Substitutions in a minibinder against an Arabidopsis mitochondrial glycoprotein family protein

The target was a mitochondrial glycoprotein family protein from Arabidopsis.

Target sequence: MAFACCVRKSATKLASVCGRVRSISAVMNHPSLDFNPSPMSPFVSRGFFNSMAVDKLSPEQSLHLVIDSELNSALQTDDPNLEQNEEMAPGSFPFKIRDKPGDQSVTLTAYYNDEHIHIDVGMPYLGDDVIDVFGPRNDELSFPLVVTVTKKNAVRIEFTCNAYADYIDLTDLTVHDYPFPMGETDWPRFKNLDDNLKKAFHRYLATRLEASITKLLHKYMVGKTKREYLLWLKNVKKFVDG

Starting binder sequence: GRTFSQVVFLMRRAIRDARHSDPSDLRAIYRRALALVRRFLEDNDPSDRHREVLRAAIRALLRVIRRRLR

Predicted starting complex, target first:
């Protein structure tokens, strides 16, 4: 619910900023004009659509038009995937990626020596209208993640982090000696640990998840967020068309 | 401390885990989720909107657990 509303607002903001296609419908209706529009064959179709009076449409017709406009806007956003595909290929990227369309998180796994590394990274809470995922400032998004490192002796640590474009911010950790139910404790609080111990944990994490990998993961998660919105729009269109 | 976005993410993970885990783990999943919210409230003074989101997440977790235990 909150994700779809937030991403839709971002996509609507993008559409209203650059194309102002709905506002530009008013521009196409400028009496004396804009004088920009010479009659070009593709522009006639677009101009007609943009000049259509939405008030006169049925609710169903209005919804069709708005969904199609939103899809067109989302598809015209620059695609960041070309660079990610090459650098994220097996053999180049050290983590195996599990990314199921429709899921709000992505899983990465790898081994580092005898350690199993499991990363669960999610889309941020977008209920606040801070950063447009389709806008030029999307590198300012952060993505919550949990990095779980499991040793041969089955002891594991969960690192609670935020992934920024070029670094990981470690905010909490939990040490587990037992099955899942026994690993939850209120003590000790990470924020209350000795500073040297906090730094040592951060360095331990950073050797397993380097800044270059963080940068790729961040780009991937921006793309994932865009793909999930597009998938949601396509499902809405399927509903509207049925 | 944890941010609001992190706590929402961890609550989503808890709900996912409640759907798929062994029923014997459901009590621990619930207790961990309550501890996450309690710690966030102790460390922060979130807006009424953010408090409402956290309450909704706990209600969603309970609905999943109740369905699993019926």
């Amino acid at each position: 619910m909150a994700f779809a509303c937030c991403v839709r607002k971002s996509a609507t903001k993008l559409a209203s900023v650059c194309g102002r296609v709905r506002s530009i419908s008013a521009v196409m209706n400028h009496p004396s004009l804009d004088f920009n529009p010479s009659p070009m064959s593709p522009f006639v179709s677009r101009g007609f659509f943009n000049s259509m009076a939405v008030d006169k449409l049925s609710p169903e017709q209005s919804l069709h038009l708005v969904i199609d406009s939103e899809l067109n806007s989302a598809l015209q956003t620059d695609d960041p995937n070309l660079e990610q595909n090459e650098e994220m290929a097996p053999g180049s990227f050290p983590f195996k990626i599990r990314d199921k369309p429709g899921d709000q998180s992505v899983t990465l796994t790898a081994y580092y020596n005898d350690e199993h590394i499991h990363i669960d990274v999610g889309m941020p809470y977008l209920g606040d209208d801070v950063i447009d995922v389709f806008g030029p400032r999307n590198d300012e998004l952060s993505f919550p993640l949990v990095v779980t490192v499991t040793k041969k002796n089955a002891v594991r640590i969960e690192f609670t982090c935020n992934a920024y474009a070029d670094y990981i911010d470690l905010t909490d950790l939990t040490v587990h000696d037992y099955p899942f139910p026994m690993g939850e404790t209120d003590w000790p609080r990470f924020k209350n640990l000795d500073d040297n111990l906090k730094k040592a944990f951060h360095r331990y994490l950073a050797t397993r998840l380097e800044a270059s990998i963080t940068k790729l993961l961040h780009k991937y998660m921006v793309g994932k967020t865009k793909r999930e919105y597009l998938l949601w729009l396509k499902n809405v269109k399927k509903f509207v068309d049925g | 401390g944890r941010t609001f976005s992190q706590v929402v993410f961890l609550m989503r993970r808890a709900i996912r885990d409640a759907r798929h885990s062994d029923p014997s783990d459901l009590r621990a999943i619930y207790r961990r989720a309550l501890a996450l919210v309690r710690r966030f409230l102790e460390d922060n003074d979130p807006s009424d909107r953010h408090r409402e989101v956290l309450r909704a997440a706990i209600r969603a977790l309970l609905r999943v657990i109740r369905r699993r235990l019926r």

All structures and effects on binding were computed with a model, and none was measured.

1. Predicted engagement of the target by the R12Q/D25Y variant intensified. In helix 1, Q12 gave up the arginine's hydrogen bonds to target Q104 and the M123 backbone. In helix 2, where D25 had only grazed target P181, Y25 lay against target F180. The aromatic contact may have outweighed the lost bonds, and both substitutions were carried forward.

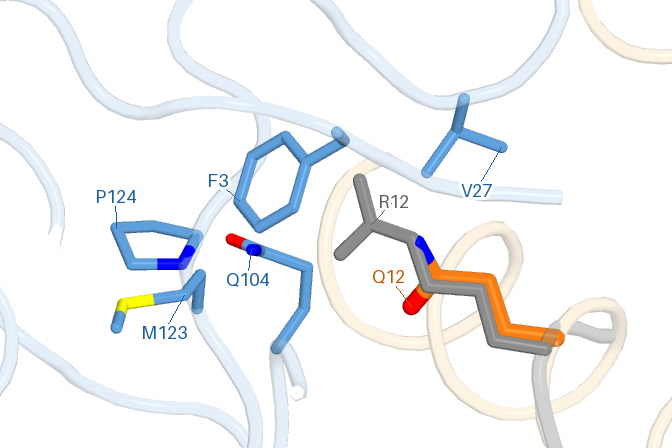
R12Q is shown near target Q104 and M123, with the old side chain gray, the new one orange and target residues blue. Throughout, dashed lines are the polar contacts of just the one model drawn; a bond that most other predictions lack is treated as absent in the text.

2. For the binder carrying Q6H/R31Y/A56V, modelled association was strongly disfavored relative to the running best. No reliable pose emerged. Binder Q6, in helix 1, had hydrogen-bonded to target T171 and the C161 backbone, whereas R31 and A56 had made little or no contact. A histidine ring unable to reproduce those bonds was a plausible cause, though not an isolated one.

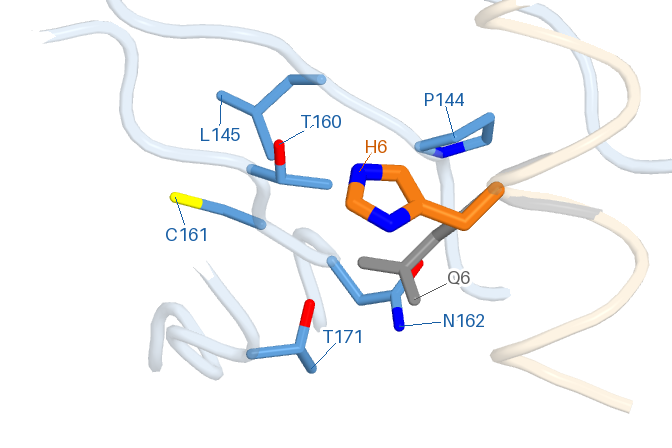
Q6H is laid onto the earlier pose beside target T160, C161, N162 and T171.

3. With F9Q/L10I, predicted binding suffered severely. The variant could not be placed with confidence. The ring of binder F9 had covered target D120, V121, G122, P144, L145 and V146, while its neighbor L10 had only brushed the surface. Replacing that broad ring with a flexible polar amide probably removed an anchor.

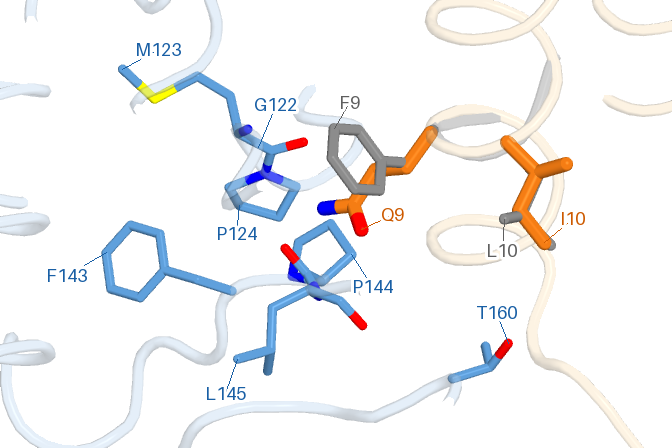
F9Q/L10I is laid onto the earlier pose near target G122, P144, L145 and T160.

4. V8I/F9Y/D17Y impaired computed binding to the target. In a shifted pose, binder I8 reached target Y125, and Y17 added target P181 to the existing F180 contact. Binder Y9 hydrogen-bonded to the target D120 backbone but left L145 and V146, and binder R32 lost its salt bridge to target E158. The added hydroxyl may have unseated the ring at position 9.

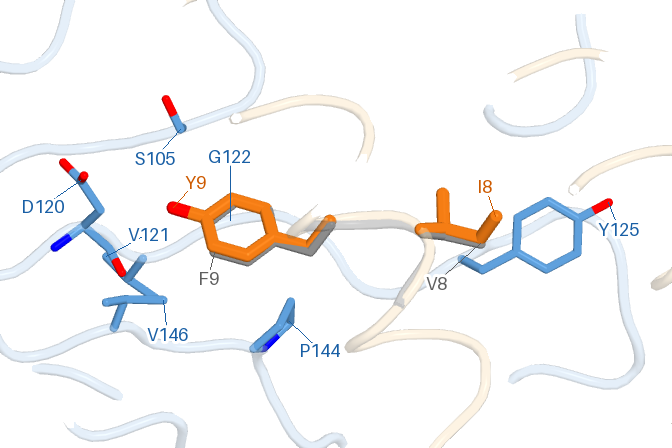
F9Y and V8I are shown with target D120, Y125, P144 and V146.

5. For S5F/R31K, the predicted verdict on binding was highly unfavorable. Binder F5 rested on target Y125 but lacked the serine's hydrogen bond to that residue's backbone. The pose moved, separating binder Y25, H50 and V53 from target F180, D128 and Y125, respectively. Since R31 had scarcely met the target, a bulky ring in place of a hydrogen-bonding group at position 5 seemed the likelier cause.

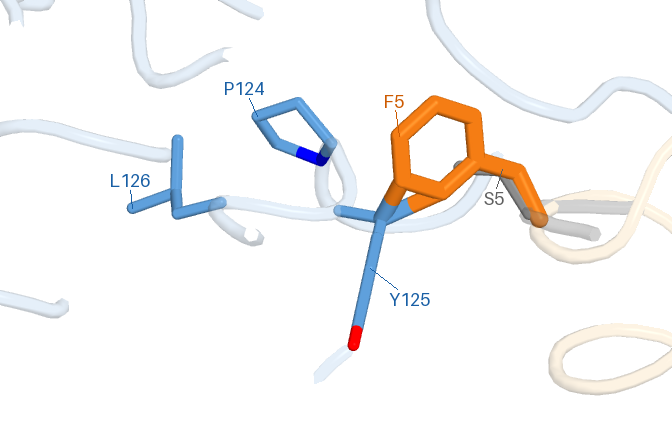
S5F is shown beside target P124, Y125 and L126.

6. Edited by D17Y/A28G/R32S, the binder was expected to hold the target about as strongly as before. Binder S32 exchanged the arginine's salt bridge with target E158 for hydrogen bonds to the M182 and E184 backbone. The pose shifted, Y17 hydrogen-bonded to target D120, and G28 made only glancing contact. Gains and losses apparently balanced, and the variant was not kept.

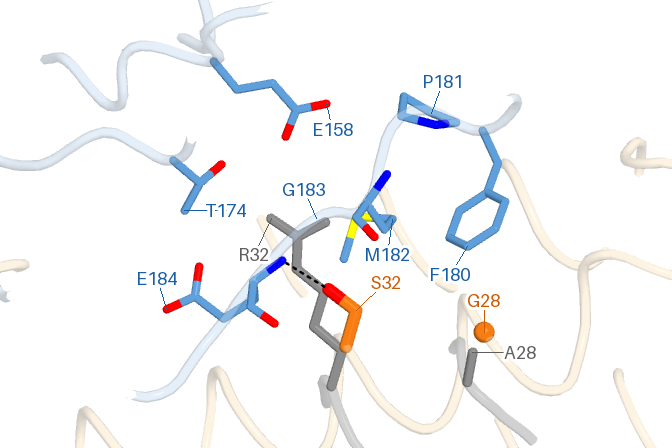
R32S and A28G are shown with target E158, F180, M182 and E184.

7. Modelled engagement by the I15F/I29W/A57K variant waned. In helix 2, I29 had leaned on target F180, whereas the larger W29 met P181 instead. Binder positions 15 and 57 had no lasting contact before or after. A poorer fit against this target loop may have been responsible, despite a new salt bridge from binder R49 to target D128.

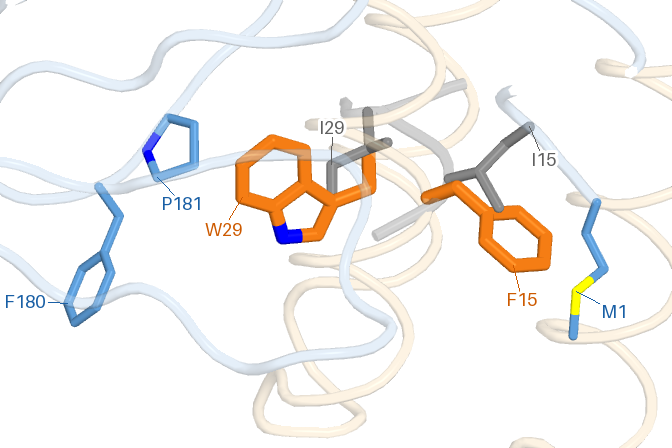
I29W and I15F are shown with target M1, F180 and P181.

8. For the binder carrying R13K/R16K/A57M, predicted association was disfavored relative to the running best. Both helix 1 arginines had formed salt bridges with target D120. K13 kept its bridge but lost contact with target V146, K16 disengaged, and M57 stayed off the interface. Charge was conserved, so the reach and flat guanidinium group of arginine may have mattered.

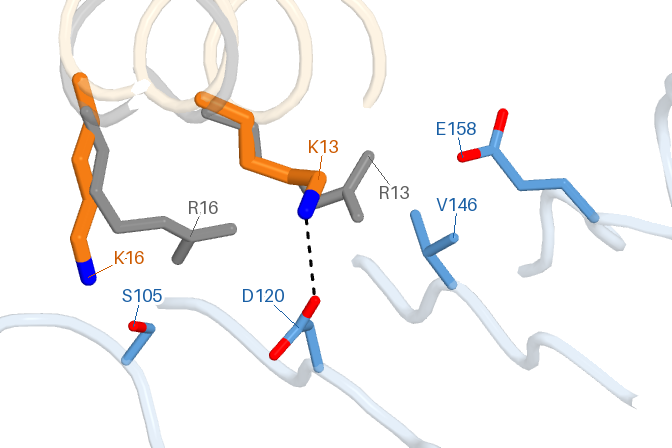
R13K and R16K are shown near target D120, V146 and E158.

9. With Q6L/H50E, computed binding suffered. Binder L6 still lay against target T160 and T171 but could not make the glutamine's hydrogen bonds. In helix 3, E50 lost the histidine's hydrogen bond to target D128, which a carboxylate would tend to repel. The pose also shifted, and binder R2 parted from target D172. Either substitution could have contributed.

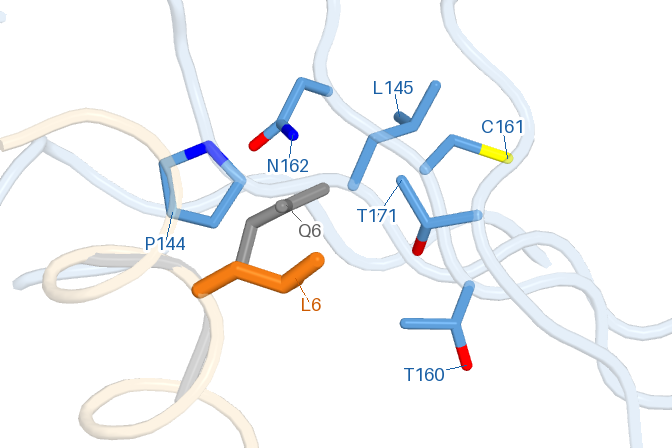
Q6L is shown near target T160, C161 and T171, with the old binder laid onto the new pose.

10. S5Q/D17Y/R39N improved predicted binding to the target. Binder Q5 preserved the hydrogen bond to the target Y125 backbone and reached further to bond with S142 and N162. Binder Y17 spread over target F180, P181 and M182. N39 gave up a salt bridge to target D172, but hydrogen-bonded to D186 and removed a positive charge from beside target R189. Earlier variants containing D17Y had brought no gain, suggesting that the two amides contributed. All three substitutions were carried forward.

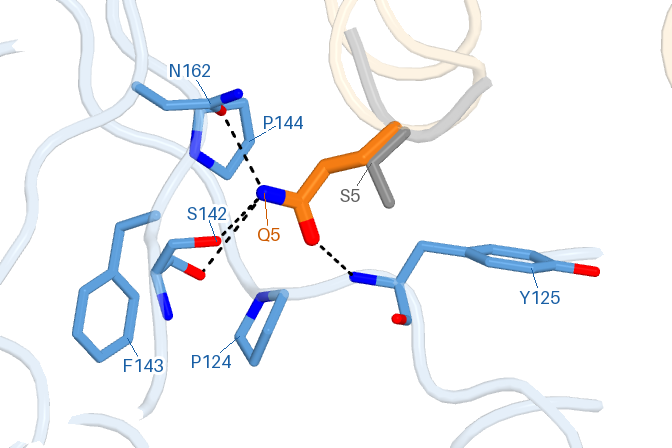
S5Q is shown with target Y125, S142, P144 and N162.

11. For L10F/Q12R/R31Y, the computed verdict on binding was unfavorable. Binder F10 pressed against target P181, M182 and G183, the restored R12 touched target Q104, and Y31 found no steady partner. The pose shifted, and binder Q5 lost its contact with target P124. The bulk of F10 may have displaced helix 1, but the contacts did not settle the cause.

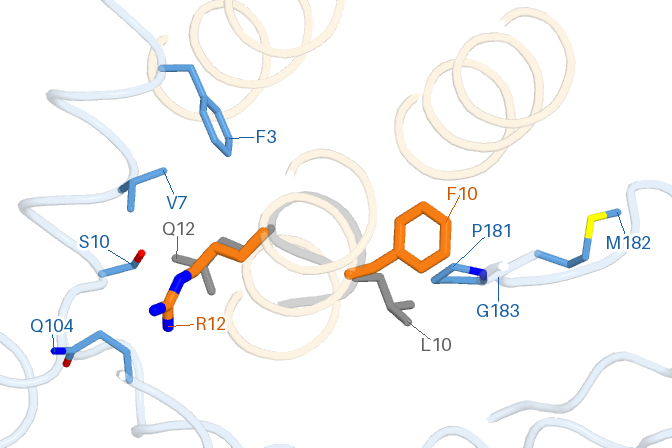
Q12R and L10F are shown with target Q104, P181, M182 and G183.

12. Edited by R2L/A60E, the binder was predicted to bind about as strongly as the running best. L2 stayed against target T160, losing salt bridges to D172 and D186 but also escaping the like charge of target R189. E60 made no stable contact. New salt bridges from binder R38 and E42 to target D186 and R189 may have compensated. The variant was set aside.

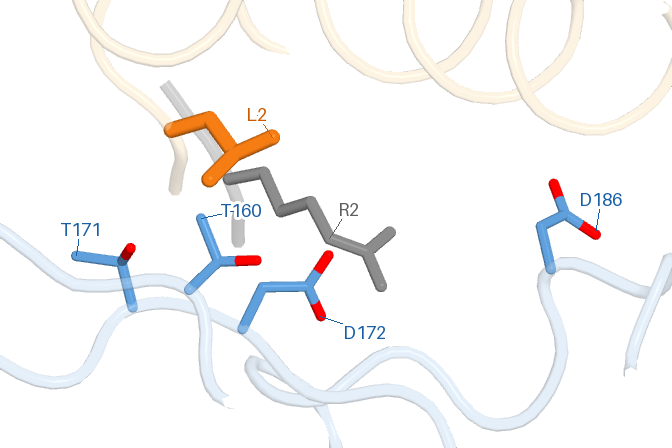
R2L is shown near target T160, D172 and D186.

13. Predicted engagement by the R32S/A56R variant persisted essentially unchanged. Binder S32 lost salt bridges to target E158 and D186 yet still hydrogen-bonded to the G183 and E184 backbone, while R56 lost the alanine's contact with target M1. Together with variant 6, this suggested that the salt bridges of R32 were dispensable. The running best was retained.

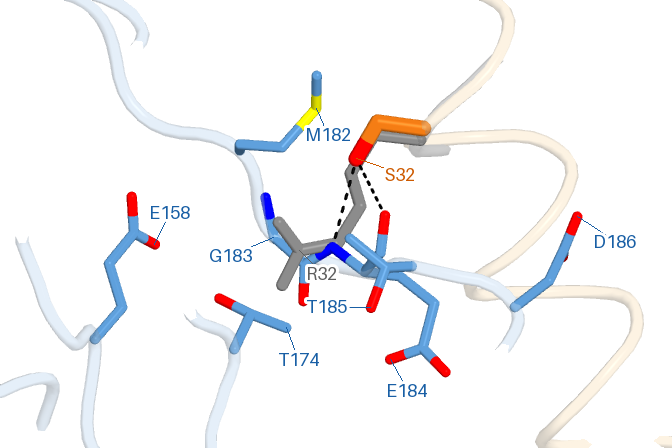
R32S is shown with target E158, G183, E184 and D186.

14. For the binder carrying R13E/I15F, modelled association was heavily disfavored relative to the running best. No dependable pose was found. Binder R13 had bridged target D120 and E158, so a glutamate there would have faced two acids. I15 had touched target F3, but I15F had accompanied a smaller loss in variant 7, making charge reversal the more probable cause.

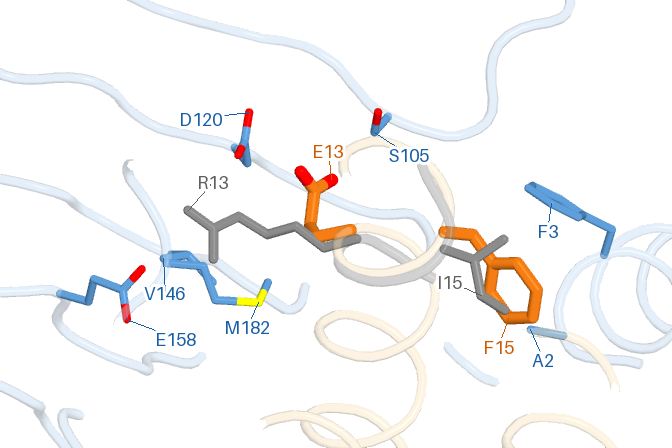
R13E/I15F is laid onto the earlier pose near target F3, D120, V146 and E158.

15. With L10V/R19W, predicted binding suffered. Binder V10, like the leucine, only skimmed target V146 and T160, and W19 lost the arginine's contact with target F3. Binder Q5 and S21 also slipped from target P124 and F180. These small losses may have added up, although none clearly explained the result.

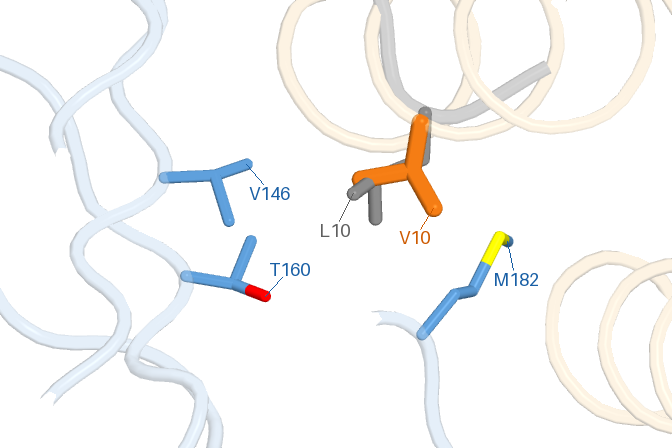
L10V is shown near target V146, T160 and M182.

16. S21A/A35Q improved modelled binding to the target. The binder's loop residue A21 lost the serine's contact with target F180. In helix 2, however, Q35 extended along target E184, T185 and D186, a polar stretch that alanine had hardly reached. The pose shifted, with binder G1 forming a backbone hydrogen bond to target T171 and L10 settling on target V146. The longer side chain plausibly helped reseat the binder, and both substitutions were kept.

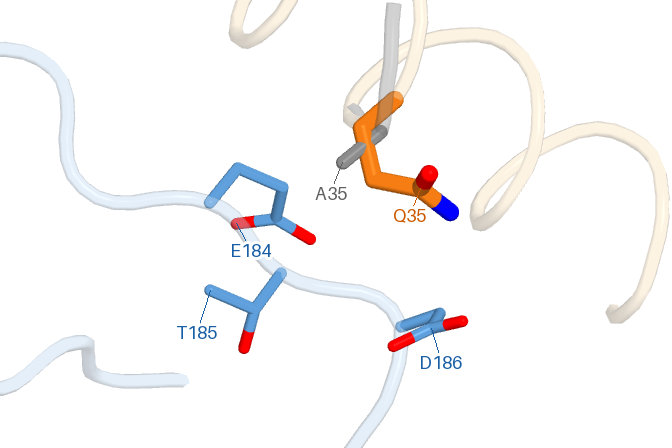
A35Q is shown beside target E184, T185 and D186.

The best design overall, variant 16, carried S5Q/R12Q/D17Y/S21A/D25Y/A35Q/R39N. It was predicted to bind far better than the starting design, through a confidently modelled interface.

Final binder sequence: GRTFQQVVFLMQRAIRYARHADPSYLRAIYRRALQLVRNFLEDNDPSDRHREVLRAAIRALLRVIRRRLR

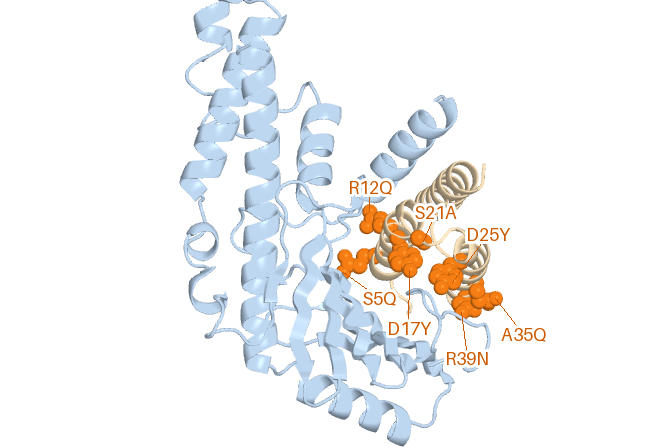
The final complex is shown with the target pale blue, the binder pale orange and side chains that differ from the start as orange spheres.

The predictions favored a binder anchored through helix 1, although every variant combined substitutions and individual roles remained inferences. Binder position 9 suited a phenylalanine lying across target V121, G122, P144 and V146, and position 13 an arginine facing target D120 and E158. Glutamines at binder positions 5 and 6 supplied hydrogen bonds to target Y125, S142, C161, N162 and T171.

Around this core, the favored design placed its Y17, Y25 and I29 against the target loop around F180, and the neutral amides Q35 and N39 along target E184 to R189. The binder's arginines at positions 2, 12 and 32 appeared replaceable. The predictions argued most strongly against variants with an acid at binder position 13, glutamine at 9, histidine at 6 or phenylalanine at 5. Those with tyrosine at 9, lysines at 13 and 16, leucine at 6, or large aromatics at 10 or 29 were also disfavored.